Mutating a minibinder against a DUF1697 domain-containing protein

The target, a DUF1697 domain-containing protein: MITYIALLRGINVSGKNKIVMADLKQMLLQLGFSNITTYIQSGNIVFSSKEVDAIVLSEKIHKQILNTFKLDVPVLVLASSTLQTIFNNHPYAEEDEKQIYFVLLKSTPSAALVAELNKGTYATEKFVVTNNCVYLLCLNGFGKAKCNNNFFERKLGVQATTRNYKTMAKLVEISKNTEA

The starting binder, 73 residues long: MGFFEYEGASPALNRRVSAALRRVAAASREERGRLARRYFGQFEREARRTLTPRQLPDFEERLAFVLEQLVFQ

Folding the sequences together gives this model.
């Protein structure tokens, strides 16, 4: 049994893409997943599976959400160990946690696109690109950030889902408790 | 400073969005979800009239993400 985190993009905000968390949990139980915990209504799910391939899990969940809720919702799945490594390695320990964001990448961007992105500079945002995450610092808050989820998807050519520091910290806590 | 600024939107739209976000932030936990839904619809309709098709999804995502933080966290 491997502990995973699934992240759904853009659900339950402002009435668009509404998914009731109890219905989502029931769907995941029917897929054969266990130890299912959701955190807030933004689509953060901790679960267990024998499947070793996170991409297979993301495709399975994406397809089942489409079949069950008729919504085309991007899904990113990562192992608990990967989430913990990403969280613990962020380069902004001296910064305000409210300014720290994790742009989680569904696949590794090409080195050429990363090199091109790194040529740019931004007055109010700083970022560090890794194989599976862009660590993002928004000095003036996310509501003013030019470097947002869509920006990184466009620049890096991969799907991405962004979570703030508080959500990441809570998911790490939940995932450790699930493994205990 | 305001909660929201999208460079493709007029200064007037950005000021109205920021004012609405302050109202959501000031509301009780029980009311924030309803207000967020109302304001998102209002500003999505206004943005659709005034932004390009390329700009609109980016505006909506930024607004949705900020509203998510106010409502759920």
């Amino acid at each position: 049994m491997i502990t995973y985190i699934a992240l759904l993009r853009g659900i339950n905000v402002s009435g668009k893409n509404k998914i009731v968390m109890a219905d989502l949990k029931q769907m995941l139980l029917q897929l054969g997943f266990s130890n299912i915990t959701t955190y807030i209504q933004s689509g953060n799910i901790v679960f267990s599976s024998k499947e070793v391939d996170a991409i297979v899990l993301s495709e399975k969940i994406h397809k089942q959400i489409l079949n069950t809720f008729k919504l085309d919702v991007p899904v990113l799945v990562l192992a608990s160990s990967t989430l913990q490594t990403i969280f613990n390695n962020h380069p902004y320990a001296e910064e305000d946690e409210k300014q720290i964001y994790f742009v989680l990448l569904k696949s590794t961007p090409s080195a050429a696109l990363v090199a091109e992105l790194n040529k740019g500079t931004y007055a109010t945002e700083k970022f560090v690109v890794t194989n599976n995450c862009v660590y993002l610092l928004c000095l003036n808050g996310f509501g003013k950030a030019k470097c947002n989820n869509n920006f990184f998807e466009r620049k890096l050519g991969v799907q991405a889902t962004t979570r703030n520091y508080k959500t990441m910290a809570k998911l790490v806590e939940i995932s450790k408790n699930t493994e205990a | 400073m305001g909660f929201f600024e999208y460079e493709g939107a007029s200064p007037a739209l950005n000021r109205r969005v920021s004012a609405a976000l302050r109202r959501v932030a000031a509301a009780s936990r029980e009311e924030r979800g309803r207000l967020a839904r109302r304001y998102f619809g209002q500003f999505e309709r206004e943005a659709r009239r005034t932004l390009t098709p390329r700009q609109l999804p980016d505006f909506e995502e930024r607004l949705a993400f900020v509203l998510e933080q106010l409502v759920f966290q």

The binder lays its third helix across a site formed by target loops around V13, I40 and G143 and strands carrying Y101 and N164. Positively charged target residues, including R9, K16, K144 and K166, border the site.

All structures and binding effects here are computed, and none has been measured. Each mutant is built on and compared with the baseline, the best design so far.

What does R37E do? Binder R37, in the second helix, rests against target S14 and G15, near the like charge of target K18.

Result: Predicted affinity is essentially unchanged, and the baseline stays. E37 keeps the packing and forms a salt bridge with target K18, but a charge pair at the edge may be worth little in water.

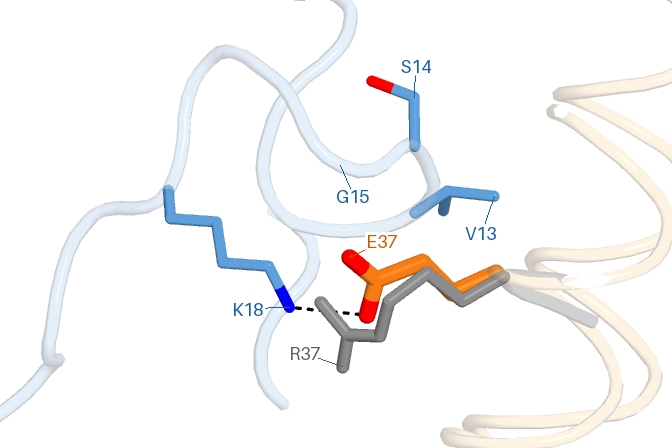
R37E beside target S14, G15 and K18, with the old side chain gray, the new one orange and target residues blue. These views use one predicted model apiece and draw its polar contacts as dashes; the description keeps to bonds found in a majority of the models.

How does V66A fare? Binder V66, in the third helix, only grazes target F142 and G143.

Result: The mutant is far less likely to bind, by the model, which cannot place it confidently. So light a contact hardly explains this; valine may also support the binder's own fold.

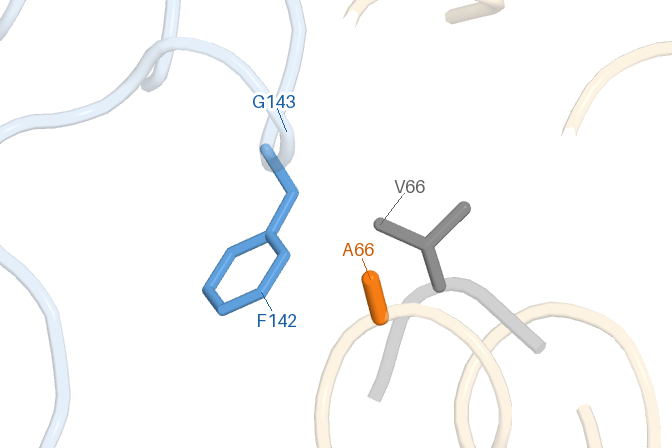
V66A near target F142 and G143.

What happens with F72S? Near the end of the third helix, binder F72 lies against target I40 and Q41.

Result: Predicted affinity decreases. Serine only brushes the target, and binder Q69 loses its hydrogen bond to target N164. The ring probably covers surface that a small polar group cannot.

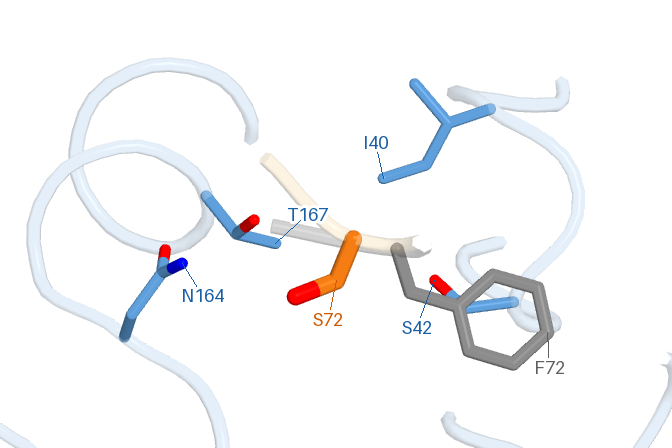
F72S with target I40, S42, N164 and T167, the old binder overlaid on the new pose.

What is the effect of R62E? Binder R62, in the third helix, sits against target G143 and hydrogen-bonds to the backbone of target A145.

Result: The mutation is predicted to be severely damaging, and no reliable complex emerges. Arginine can donate hydrogen bonds to backbone carbonyls and glutamate cannot, a likely cause.

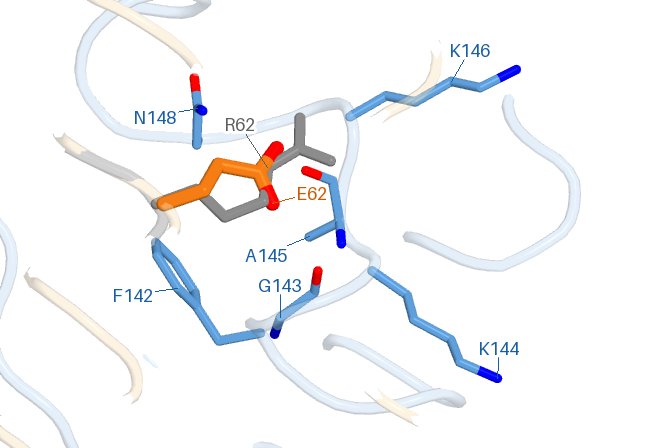
R62E by the target's F142 to K146 stretch, the mutant overlaid on the baseline pose.

What about E44R? Binder E44, in the second helix, makes only glancing contact with target K16.

Result: It is predicted to be tolerated, without displacing the baseline. R44 puts a like charge near target K16, but these flexible side chains can probably avoid each other.

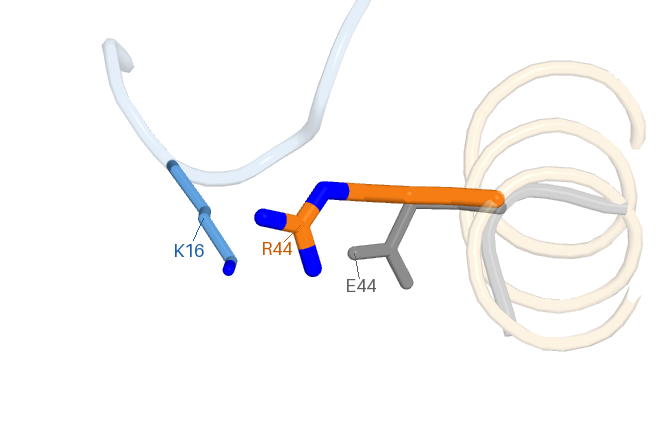
E44R near target K16.

What does F4L/F65G do? Binder F4, in the N-terminal loop, skims target G143 and K144. Binder F65, in the third helix, nestles against target Y101, F142 and T162.

Result: Predicted affinity decreases sharply, with no dependable pose. Glycine removes a well-packed ring and tends to destabilize helices, but the two mutations cannot be judged separately.

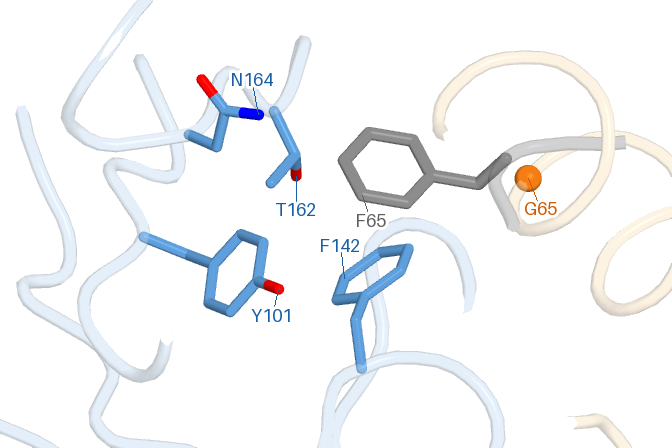
F65G with target Y101, F142, T162 and N164.

How does E7L fare? Binder E7, in the N-terminal loop, leans on target K146.

Result: It is predicted to weaken binding greatly, leaving the binder's placement uncertain. An acid may suit this lysine-rich edge better than leucine does, though the contact alone does not explain so large a drop.

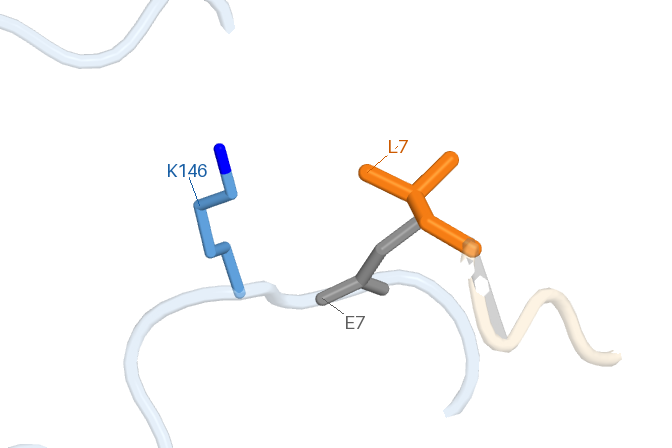
E7L beside target K146.

What happens with M1D? Binder M1, at the tip of the chain, touches target N140 and K144.

Result: Predicted affinity holds about level, so M1 stays. D1 trades that packing for a salt bridge with target K144, perhaps an even exchange at a mobile terminus.

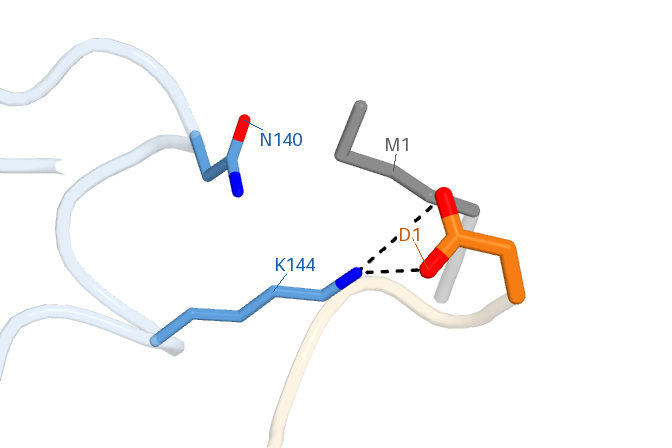
M1D near target N140 and K144.

What is the effect of R37F? Binder R37 again starts against target S14 and G15, close to target K18.

Result: The mutant is less likely to bind, by the model. F37 keeps the packing, while binder E61 loses a hydrogen bond to the backbone of target N150. Since glutamate is tolerated, this position may prefer a polar side chain of either charge.

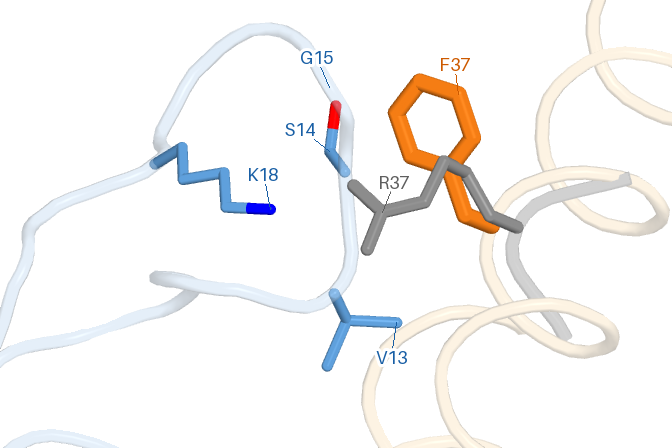
R37F with target S14, G15 and K18.

What about Q73S? The binder's C-terminal Q73 rests on target I40 and K166, hydrogen-bonds to target N164 and T167, and bonds through its backbone to K166.

Result: The model sees little change in binding, and the baseline stands. S73 retains only the backbone bond, suggesting that the glutamine side chain adds little overall.

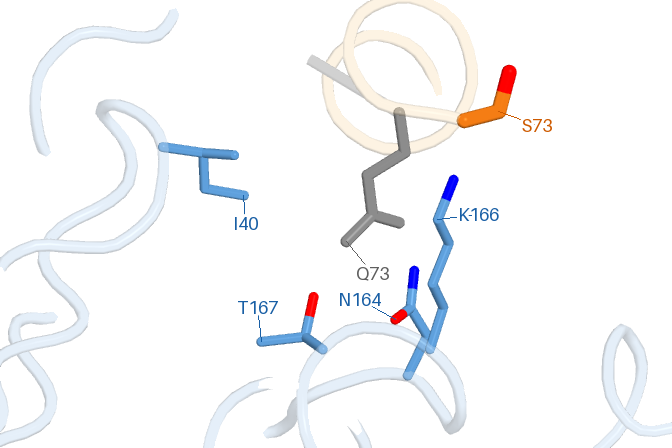
Q73S with target I40, N164, K166 and T167.

What does F72Y do? The ring of binder F72 covers target I40 and Q41.

Result: Predicted affinity increases, and this becomes the baseline. Y72 stays on target I40 and its backbone bonds to target K166. Elsewhere, binder F40 meets target V13, binder R62 bonds to the target F142 backbone, and binder D58 replaces E61 in bonding to target N150. Tyrosine keeps the bulk that serine lacks, and the gain may come from this reseating.

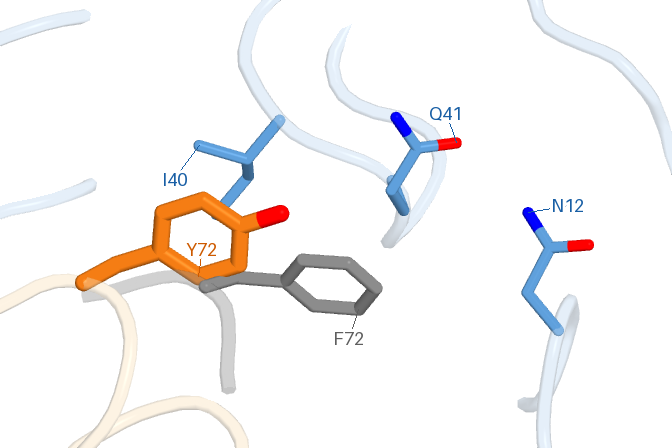
F72Y with target N12, I40 and Q41.

How does F4H fare? Binder F4 has only fringe contact with target G143 and K144.

Result: It is predicted to be highly damaging, with no trustworthy pose. The interface offers little explanation; the hydrophobic ring may hold the loop against the binder's own helices.

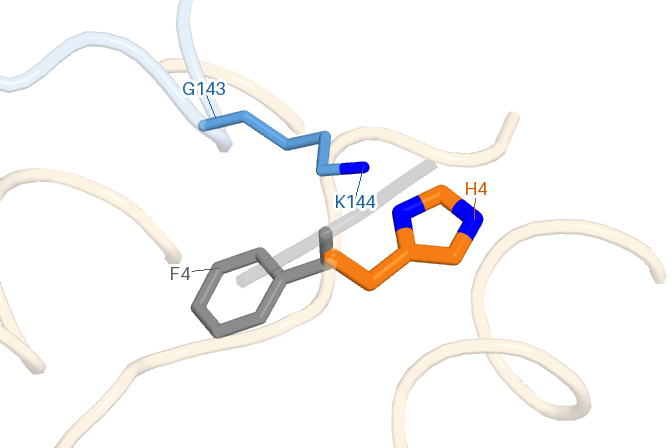
F4H near target G143 and K144.

What happens with E61Y/R62E? In the third helix, binder E61 forms a salt bridge with target R9, while binder R62 bonds to the backbone of target F142, G143 and A145.

Result: Predicted affinity decreases steeply. Y61 lies against target R9 and N149 without the charge pair, and E62 turns to target N148, N149 and N150. These contacts seem poor replacements, though R62E already does badly alone and the share due to Y61 is unknown.

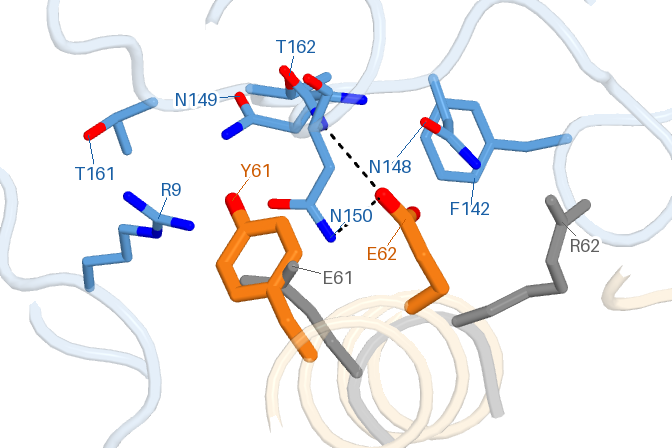
E61Y/R62E with target R9, F142, N148, N149 and N150.

What is the effect of E61A? Here the only residue changed is binder E61, the salt-bridge partner of target R9.

Result: The mutant is much less likely to bind, by the model. A61 scarcely reaches target N150, the binder shifts, and its R62 loses the bonds to target F142 and G143. The salt bridge probably helps position the helix.

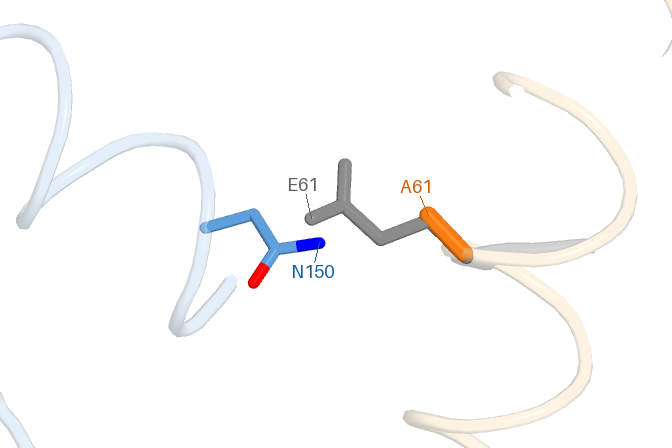
E61A near target N150, the old binder overlaid on the new pose.

What about A64L/E68D? Along the third helix, binder A64 touches target V13, and binder E68 rests on target I40 and hydrogen-bonds to target S42.

Result: The pair is predicted to weaken binding. L64 contacts target V13 and S14, while D68 meets V13 and loses the S42 bond. Aspartate may be too short, or leucine may crowd the loop.

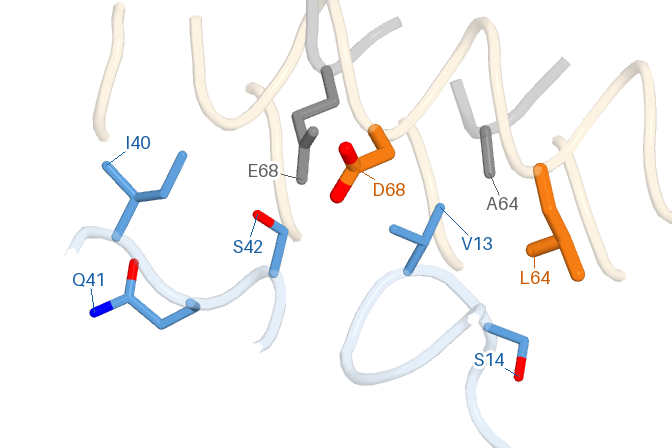
A64L/E68D with target V13, S14, I40 and S42.

What does R62K do? Binder R62 lies on target G143, bonding to its backbone and those of target F142 and A145.

Result: It is predicted to be advantageous and is carried forward. K62 keeps the bonds to target G143 and A145 and packs against target F142 instead of bonding to it. Unlike glutamate, lysine remains a positive donor, and its slimmer tip may fit this loop better.

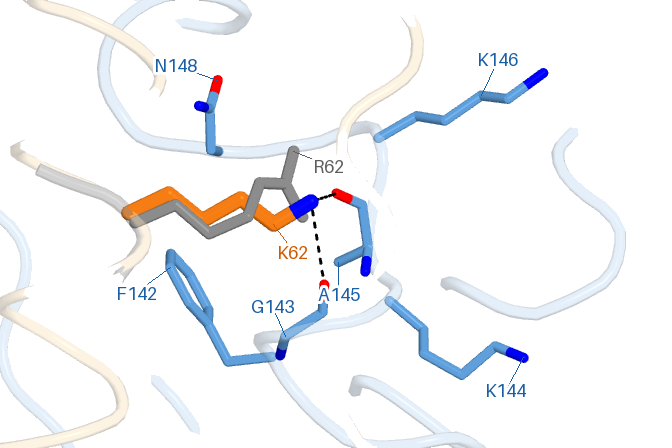
R62K by the target's F142 to K146 stretch.

How does R37E fare on this baseline? Binder R37 now only skims target S14.

Result: Predicted affinity barely moves, and R37 stays. E37 just reaches target K18, consistent with a peripheral position that accepts either charge.

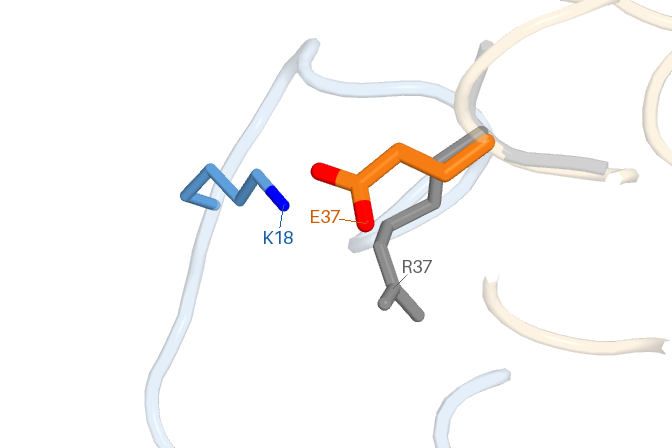
R37E near target K18.

What happens with F3G/Q69E? Binder F3, in the N-terminal loop, grazes target G143 and K144. Binder Q69, in the third helix, packs against and hydrogen-bonds to target Y101 and N164.

Result: The pair is predicted to strengthen binding and becomes the baseline. Both positions keep their partners, while binder E5 loses a salt bridge with target K144. Glutamate may accept hydrogen bonds better, or glycine may relax the loop, but the contacts settle neither idea.

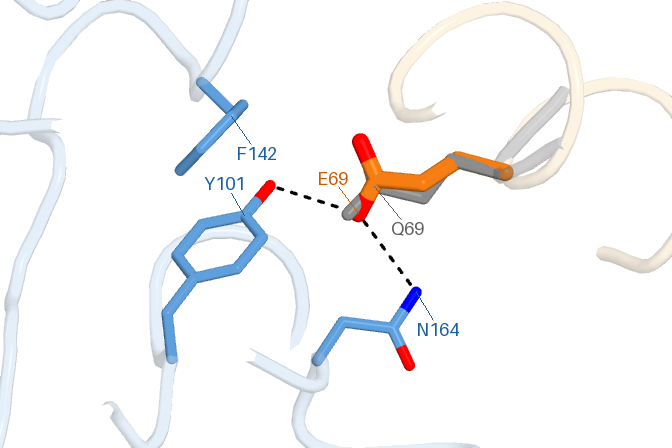
Q69E with target Y101, F142 and N164.

The best design carries F3G/R62K/Q69E/F72Y, and has a confidently modelled interface and far higher predicted affinity than the start.

Its sequence: MGGFEYEGASPALNRRVSAALRRVAAASREERGRLARRYFGQFEREARRTLTPRQLPDFEEKLAFVLEELVYQ

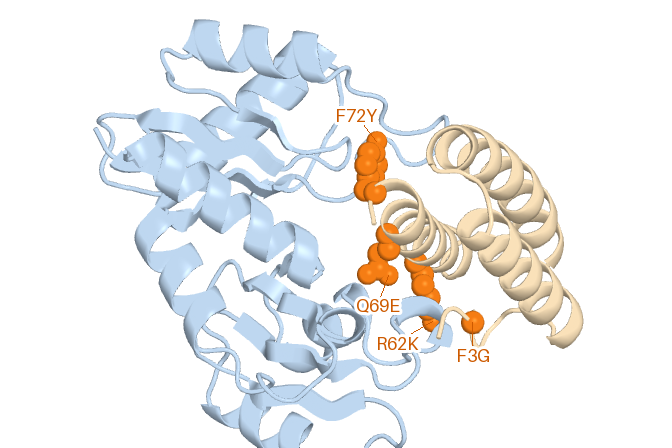
The final complex, with the target pale blue, the binder pale orange and side chains that differ from the start as orange spheres.

The predictions favor an interface carried by the binder's third helix. They favor an acid at binder position 61 for target R9, a positive donor at 62, preferably lysine, for the target backbone around G143, and an aromatic at 72, preferably tyrosine, over target I40. Binder F65 against target Y101 and F142, small A64 by target V13, E68 at target S42 and E69 at target N164 also belong to the favored design, though each is tested only in a pair.

The predictions argue against an acid at binder position 62, shrinking 61, 66 or 72, and a hydrophobic ring at 37. They also favor keeping binder F4, V66 and E7, despite their modest contacts. Added salt bridges at binder positions 1 and 37 bring no predicted gain, so this target seems to reward a well-seated helix more than extra charge pairs at its rim.